Designing a nanobody against a cyanovirin-N family protein

The target is a cyanovirin-N family protein from an unclassified Rutstroemia, possibly a single domain of it.

Target sequence: MSFHASAQDITLQSADRLHLLTANLRKMDGTYSISQLNLDTCIGNNDGNFEWGGENFSHSMPLGEVELVFEGDDHQPILHAFLKKMDGERKEARINLAERIGNEDGKFVFSRLVLFIFV

Starting nanobody (the binder), numbered sequentially along the chain: DVQLVESGGGLVHPGGSLRLSCAASGRTSGTISMGWFRQAPGKDREFVAAIFLVLGKTYYADSVQGRFTISRDNDKNSVYLQMNSLKPEDTAVYYCAAGLYATSDLSEDDFDYWGRGTQVTVSS

Backbone model:
């Protein structure tokens, strides 16, 4: 299940080369836990595009050149960066974190499969 | 990988104080949480304290709140547990733990690396 519908205070906290998706995630008992996920553990760079299941996307961009923006009517959490292509040029890249990052009982989880959920 | 070495355990009288240290070495750049667990003989290992290394937020078990303080030293990749007003019930092996993930809903499963433990004994 996508995390953003059951989360509060969604932010991106950056410290040096760490890019931590941070949120107050709702648990099954209705209480919340503060959790952080290092996005470099599940997102990579494929020739200037974000790639789910890769690693270390932030190693191919200057420090601080990534941001989290909320788009659309349901405030989808979009990661924006300028990623280095194989030819050395940089390209604007976007990825919707809600596609593969979920909330399991107040904790971030990375899903290798896109789960289709009827609402 | 990350290696964790605890130190500072020992024998102390009730009401006394002790400071535990945990030194992290190896590939520490990905760790974003550290904490302490303890295990008394015949009991399950239980959470004691944790710190989010980047945010600086700290969390404590109810049984130690107000008596124990977790802190960090970024210059030395070290985390400390200051234990005051020690009681016989605090007698246990204390384990340092570190995680690639951080959460305020803390259990053993949230930590990826573990030290060997250091004995703390509170007795007359």
């Amino acid at each position: 299940m996508s995390f953003h519908a059951s989360a509060q205070d969604i932010t991106l906290q950056s410290a040096d080369r760490l890019h931590l998706l941070t949120a107050n995630l709702r648990k099954m008992d209705g209480t919340y836990s503060i959790s952080q996920l290092n996005l470099d553990t599940c997102i990579g760079n494929n020739d200037g595009n974000f790639e789910w299941g890769g690693e270390n996307f932030s190693h191919s961009m200057p420090l601080g050149e990534v941001e989290l923006v909320f788009e659309g009517d349901d405030h989808q959490p979009i990661l924006h960066a300028f990623l280095k292509k194989m030819d050395g040029e940089r390209k604007e890249a976007r990825i919707n974190l809600a596609e593969r990052i979920g909330n399991e009982d107040g904790k971030f989880v990375f899903s290798r499969l896109v789960l289709f959920i009827f609402v | 990988d990350v290696q964790l070495v605890e130190s500072g355990g020992g024998l102390v009288h009730p009401g006394g104080s002790l400071r535990l240290s945990c030194a992290a070495s190896g590939r520490t750049s990905g760790t974003i949480s550290m904490g302490w667990f303890r295990q008394a003989p015949g009991k399950d290992r239980e959470f004691v304290a944790a710190i989010f290394l980047v945010l600086g937020k700290t969390y404590y078990a109810d049984s130690v709140q107000g008596r124990f303080t977790i802190s960090r030293d970024n210059d030395k990749n070290s985390v400390y547990l200051q234990m005051n007003s020690l009681k016989p019930e605090d007698t246990a092996v204390y384990y340092c733990a570190a995680g690639l993930y951080a959460t305020s809903d803390l259990s053993e499963d949230d930590f990826d690396y573990w030290g060997r433990g250091t004995q703390v004994t509170v007795s007359s």

Every structure and change in binding described here is computed, and none is measured.

Trial 1 makes the CDR3 mutations Y101F, T103Y and D110N. In the binder, Y101 grazes target Q36, K107 and F108, T103 hydrogen-bonds to target S35, and D110 forms a salt bridge with target K107. If we introduce all three, we see much looser predicted binding. The variant has no reliable pose. Crowding at 103 or the loss of charge at 110 could be responsible, and the starting design remains the parent sequence.

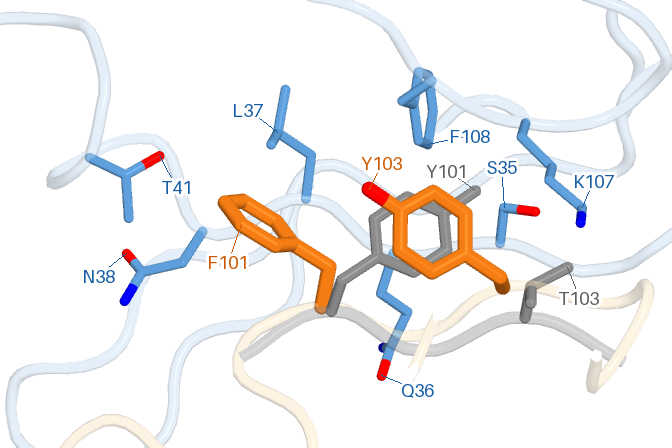
T103Y and Y101F laid onto the parent's pose near target S35, Q36 and K107, with old side chains gray, new ones orange and target residues blue. In every panel, a dashed line is a polar contact in that particular model; the text goes by what most predictions agree on, which may be fewer bonds.

Trial 2 combines I32N, Y59L and S104Q. Binder I32, in CDR1, rests against target L18, L20 and Q36. Binder Y59, in CDR2, brushes target I34, while S104, in CDR3, hydrogen-bonds to that residue's backbone. With these mutations included, the binder is predicted to fall far short of the parent sequence. Its placement is uncertain. A polar asparagine would be a poor partner for leucines, though either other mutation may contribute.

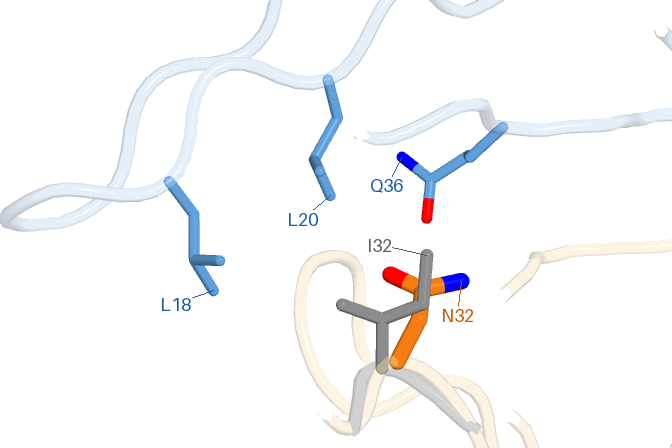
I32N laid onto the parent's pose beside target L18, L20 and Q36.

Trial 3 makes S29F, I32Q and D110Q. Binder S29, in CDR1, skims target L18, I32 lies on the same leucine patch, and D110 pairs with target K107. This variant is predicted to show weaker binding than the parent sequence. Again the model cannot settle on a pose. Amides replace both a hydrophobic contact and a charge pair, which plausibly hurts, but neither effect is isolated.

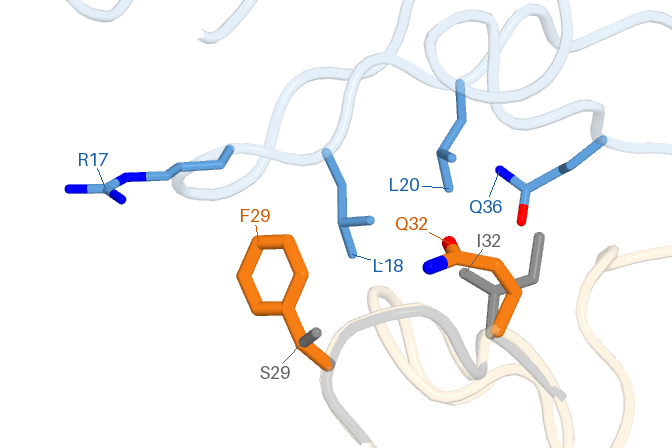
I32Q and S29F laid onto the parent's pose near target R17, L18, L20 and Q36.

Trial 4 tries Y101N, T103S and S107T in CDR3. Binder Y101 makes only glancing contacts, T103 hydrogen-bonds to target S35, and S107 lightly meets target K107. Predicted affinity after these mutations stands above that of the parent sequence. N101 now grazes target Q36, L37 and N38, S103 lies against K107 without the bond to S35, and T107 remains a light contact. Smaller residues at 101 and 103 may help the loop settle, although the credit cannot be divided. This variant becomes the parent sequence.

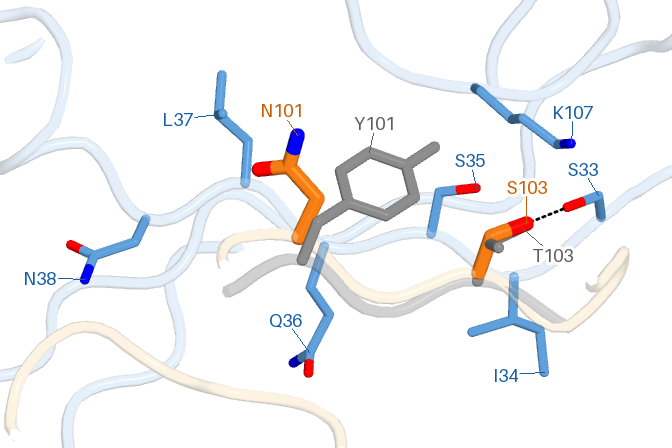
T103S and Y101N beside target S33 through N38 and K107.

Trial 5 brings V54L, N101V and S104N. Binder V54, in CDR2, nestles against target Q13, A15 and L20, N101 skirts target Q36 to N38, and S104 bonds to the backbone of target I34. Assessed computationally, the binder greatly underperforms the parent sequence. No trustworthy pose emerges. Position 104 pairs backbone to backbone with the target, so a larger residue may fit poorly there, but the cause is unresolved.

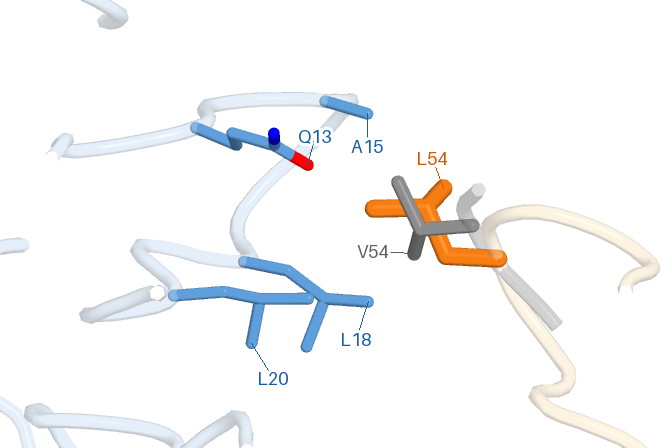
V54L near target Q13, A15, L18 and L20.

Trial 6 is D109S alone, at a CDR3 position with no lasting target contact. Swap in serine and the binder is predicted to bind much like the parent sequence. S109 just reaches target K107, which apparently adds little, and the mutation is not kept.

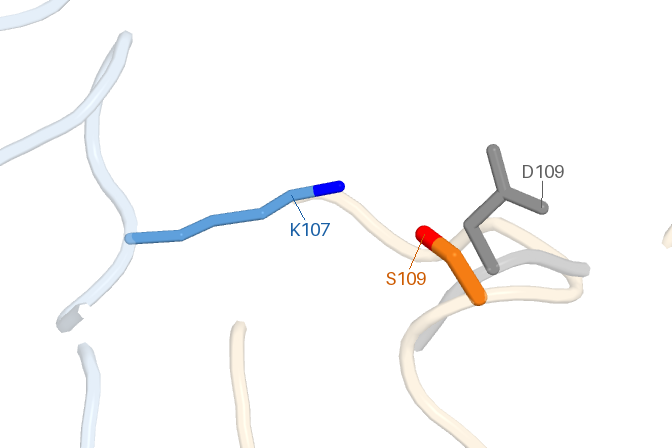
D109S near target K107.

Trial 7 is I32L, at the binder residue that sits on target L18, L20 and Q36. If we introduce this mutation, we see far looser predicted binding. The model no longer places the binder with confidence. Leucine matches isoleucine in size and hydrophobicity but branches one carbon farther from the backbone, so the site seems to depend on shape. This could also account for the losses with asparagine and glutamine, neither of which is beta-branched.

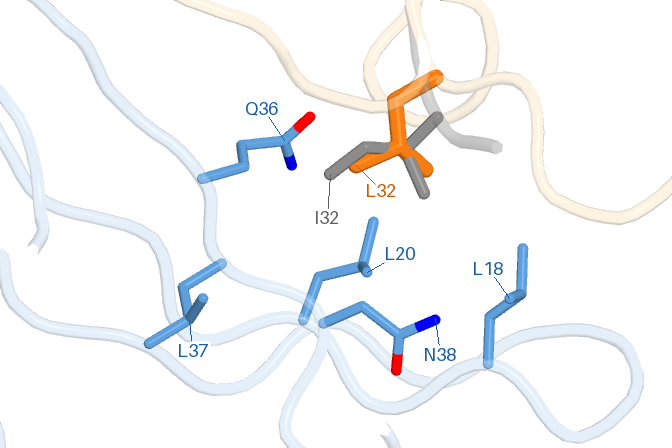
I32L beside target L18, L20, Q36, L37 and N38.

Trial 8 adds T31I in CDR1 and restores two starting residues through N101Y and T107S. Binder T31 has no regular partner, N101 grazes target Q36 to N38, and T107 brushes target K107. As long as this set is included, the binder is expected to underperform the parent sequence. I31 stays off the target, Y101 reaches only Q36, and S107 still brushes K107. Elsewhere, binder F52 loses its packing on Q36 while S104 gains packing on target I34. The result suggests that N101, T107 or both contribute to the gain in trial 4.

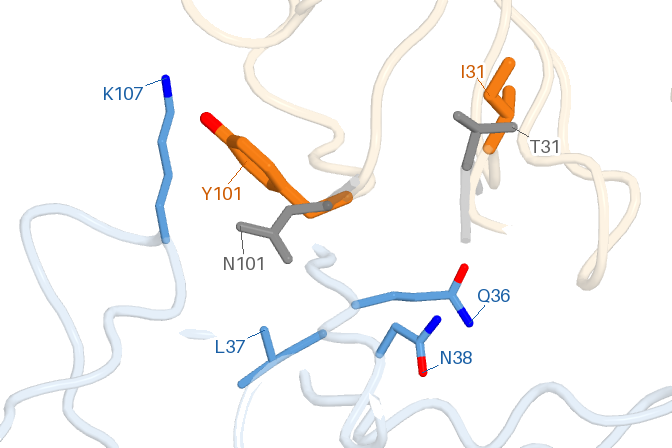
N101Y and T31I, with target Q36, L37, N38 and K107.

Trial 9 is L106V, at a CDR3 residue that makes no consistent contact with the target. The variant is expected to show stronger binding than the parent sequence. V106 is no more involved with the target, but binder S103 gains a hydrogen bond to target S35 and S104 packs against target I34. The effect thus looks indirect, with the smaller, beta-branched valine perhaps favoring a loop shape that presents its neighbors well. L106V joins the parent sequence.

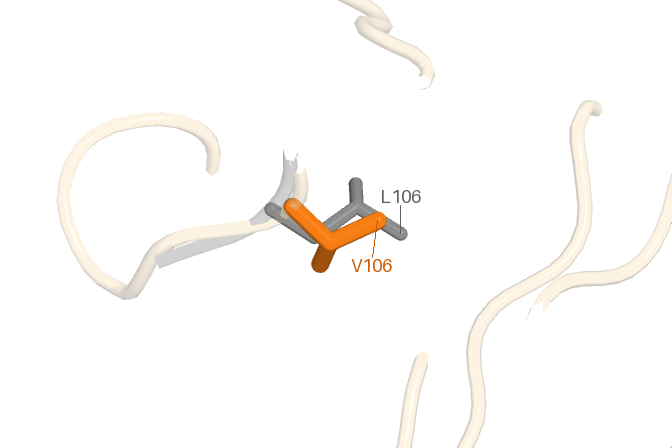
L106V, with no target residue close enough to be drawn.

Trial 10 combines I32L, S103L and D110R. Binder I32 covers the target's leucine patch, S103 bonds to target S35 and leans on target K107, and D110 forms its salt bridge with that lysine. Predicted affinity after these mutations stands far below that of the parent sequence. There is no dependable pose. I32L was damaging enough alone, so the cost of removing the hydroxyl at 103 or facing a lysine with arginine cannot be read from this result.

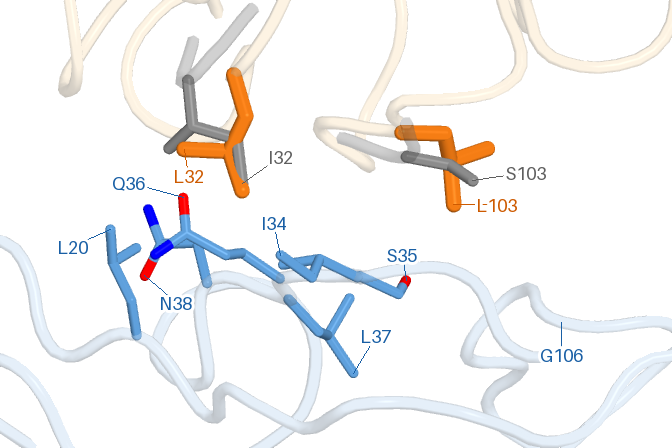
I32L and S103L near target L20, I34 through N38, and G106.

Trial 11 returns to D109S, now alongside V106, with binder D109 still lacking a steady partner. Assessed in the model, the binder performs like the parent sequence. Serine again just grazes target K107. The charge at 109 appears dispensable in both backgrounds, and the parent sequence is unchanged.

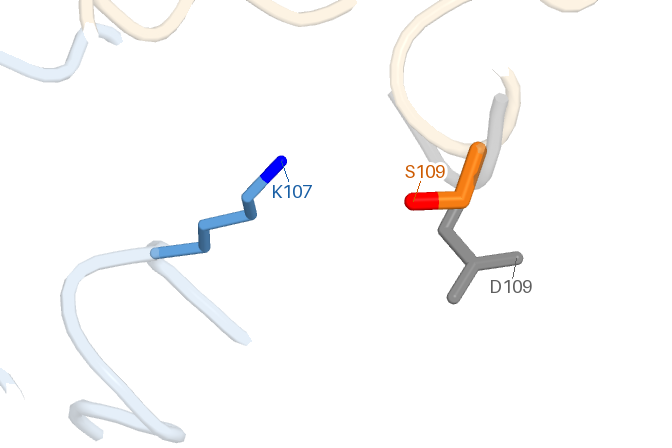
D109S and target K107.

Trial 12 is K57V in CDR2, where the binder's lysine lies against target I34. Swap in valine and the binder ends up with about the same predicted binding as the parent sequence. The shorter side chain loses the contact, which therefore seems to matter little, perhaps because binder F52 and S104 also cover I34. K57 is retained.

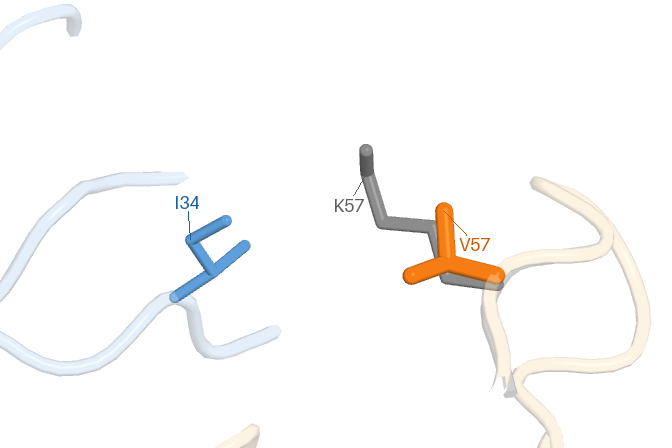
K57V near target I34.

Trial 13 is V54W. In the current parent sequence, binder V54 packs against target L20. If we introduce tryptophan, we see steady predicted binding. The ring spreads across target A15, L18 and L20, so there is room for bulk, and size alone is unlikely to make V54L the culprit in trial 5. The broader contact brings no clear benefit and is not adopted.

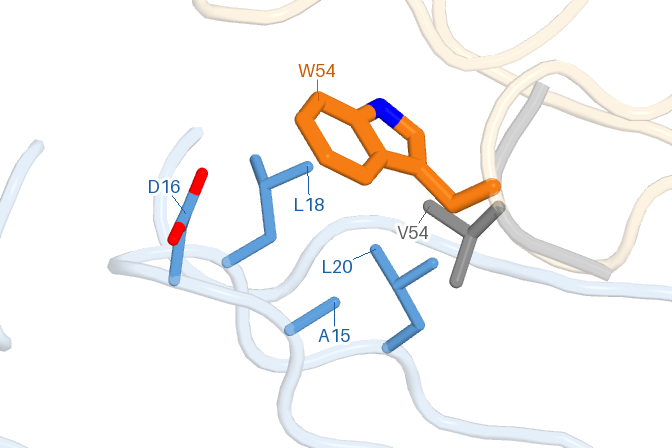
V54W beside target A15, D16, L18 and L20.

Trial 14 isolates T31I, at a CDR1 residue with no persistent target contact. With this mutation included, the binder is expected to track the parent sequence closely. Isoleucine finds no partner either, and T31 stays. Although the background differs, this points to positions 101 and 107 as the likelier source of the loss in trial 8.

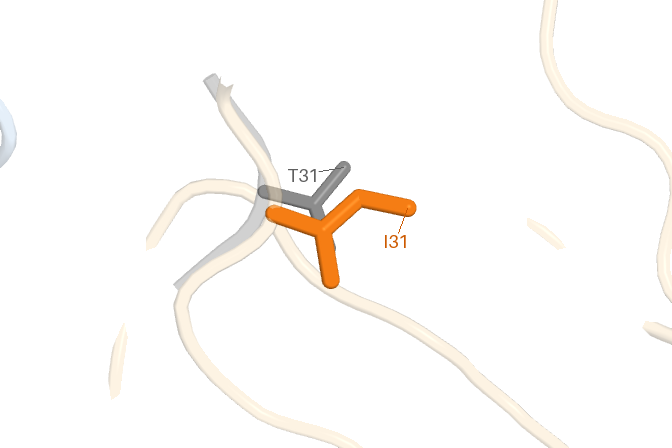
T31I, with no target residue near enough to be shown.

Trial 15 makes G30Y in CDR1 with L100S and D105V in CDR3. The backbone of binder G30 hydrogen-bonds to target N38, and L100 rests on target T41. Binder D105 forms a salt bridge with target K27 and a backbone hydrogen bond to target K107. The variant is predicted to show weaker binding than the parent sequence.

Both backbone bonds survive. Y30 adds packing on target T41 and N56 and hydrogen bonds to E55 and N56, while binder N101 gains a bond to the backbone of target F108. However, S100 makes only faint contacts, and V105 touches K27 without pairing with its charge. The lost salt bridge and leucine packing may outweigh the additions, though the tyrosine could carry a cost of its own.

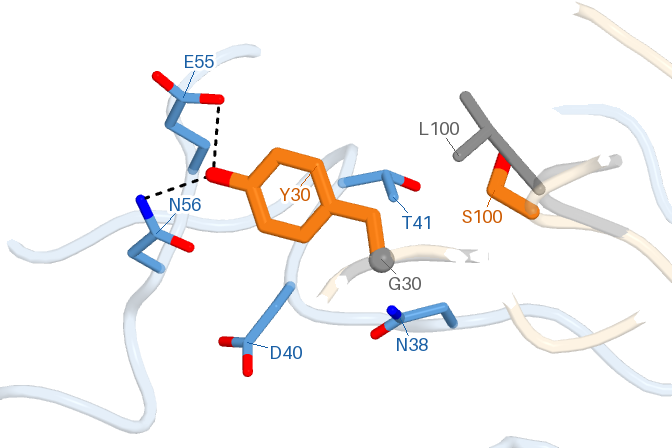
G30Y and L100S near target N38, D40, T41, E55 and N56.

Trial 16 is T107E, at a binder threonine that now hydrogen-bonds to target K107. Predicted affinity after this mutation stands level with that of the parent sequence. Glutamate replaces the hydrogen bond with a salt bridge. Since the lysine already pairs with binder D110, another acid may offer little, and T107 is kept.

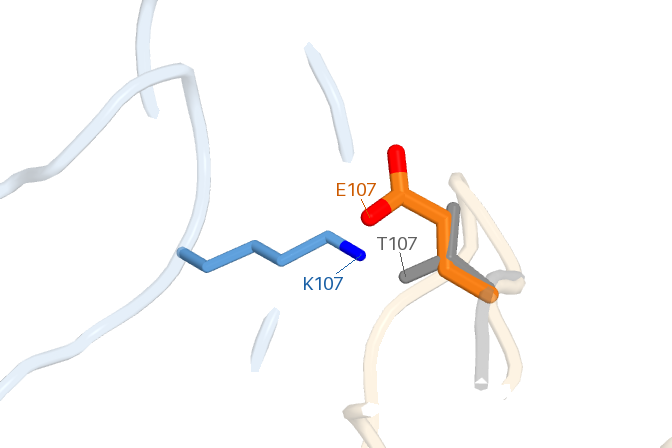
T107E beside target K107.

Trial 17 combines G30S in CDR1 with F52M and G56K in CDR2. Binder G30 bonds through its backbone to target N38, F52 packs against target I34 and Q36, and G56 has no stable contact. Assessed computationally, the binder outperforms the parent sequence. S30 and M52 keep the same partners and K56 gains none, so the contacts do not explain the improvement. Flexible methionine might fit better, or replacing glycines might steady the loops. All three mutations are carried forward together.

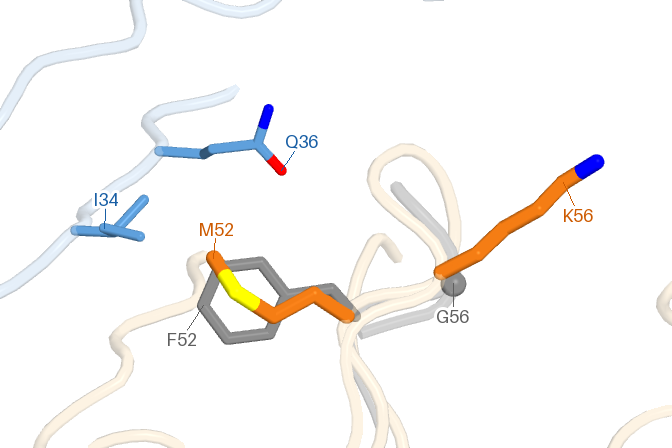
F52M and G56K, with target I34 and Q36.

The best design overall comes from trial 17 and carries G30S, F52M, G56K, Y101N, T103S, L106V and S107T. It is predicted to bind far better than the starting nanobody, with moderate confidence in the modelled interface.

Final sequence: DVQLVESGGGLVHPGGSLRLSCAASGRTSSTISMGWFRQAPGKDREFVAAIMLVLKKTYYADSVQGRFTISRDNDKNSVYLQMNSLKPEDTAVYYCAAGLNASSDVTEDDFDYWGRGTQVTVSS

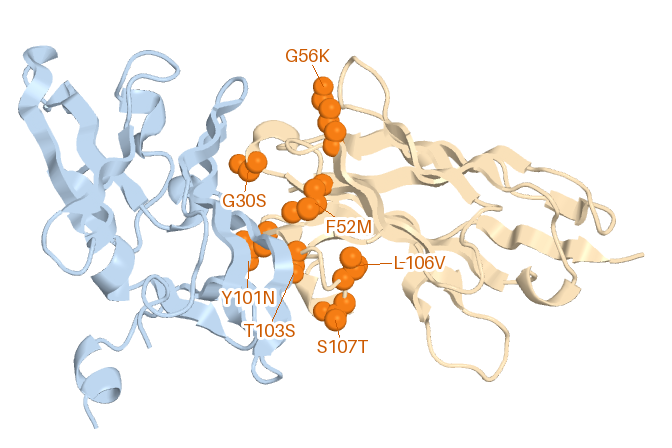
The whole final complex, with the target pale blue, the binder pale orange and side chains that differ from the start as orange spheres.

The predictions favor a binder whose CDR3 runs along the target strand from I34 to Q36. Binder A102 and S104 pair with its backbone, and S103 hydrogen-bonds to target S35. Small residues suit this stretch, with asparagine at 101 and valine at 106 nearby. Every variant with a larger residue at 103 or 104 fares poorly, though always in company with other mutations.

On the target's L18, L20 and Q36 patch, the predictions favor isoleucine at binder position 32, where even leucine is best avoided. Methionine at 52 and leucine at 55 extend the hydrophobic packing along the strand, L100 covers target T41, and the backbone of S30 holds target N38. Acids at binder 105 and 110 complement target K27 and K107 and appear worth preserving, although neither is tested alone. Extra bulk at 54, an acid at 107 and the substitutions tried at 31, 57 and 109 bring no predicted gain. What the modelled target favors is a precise fit at position 32 and a compact CDR3 against its strand, flanked by acids that meet its lysines.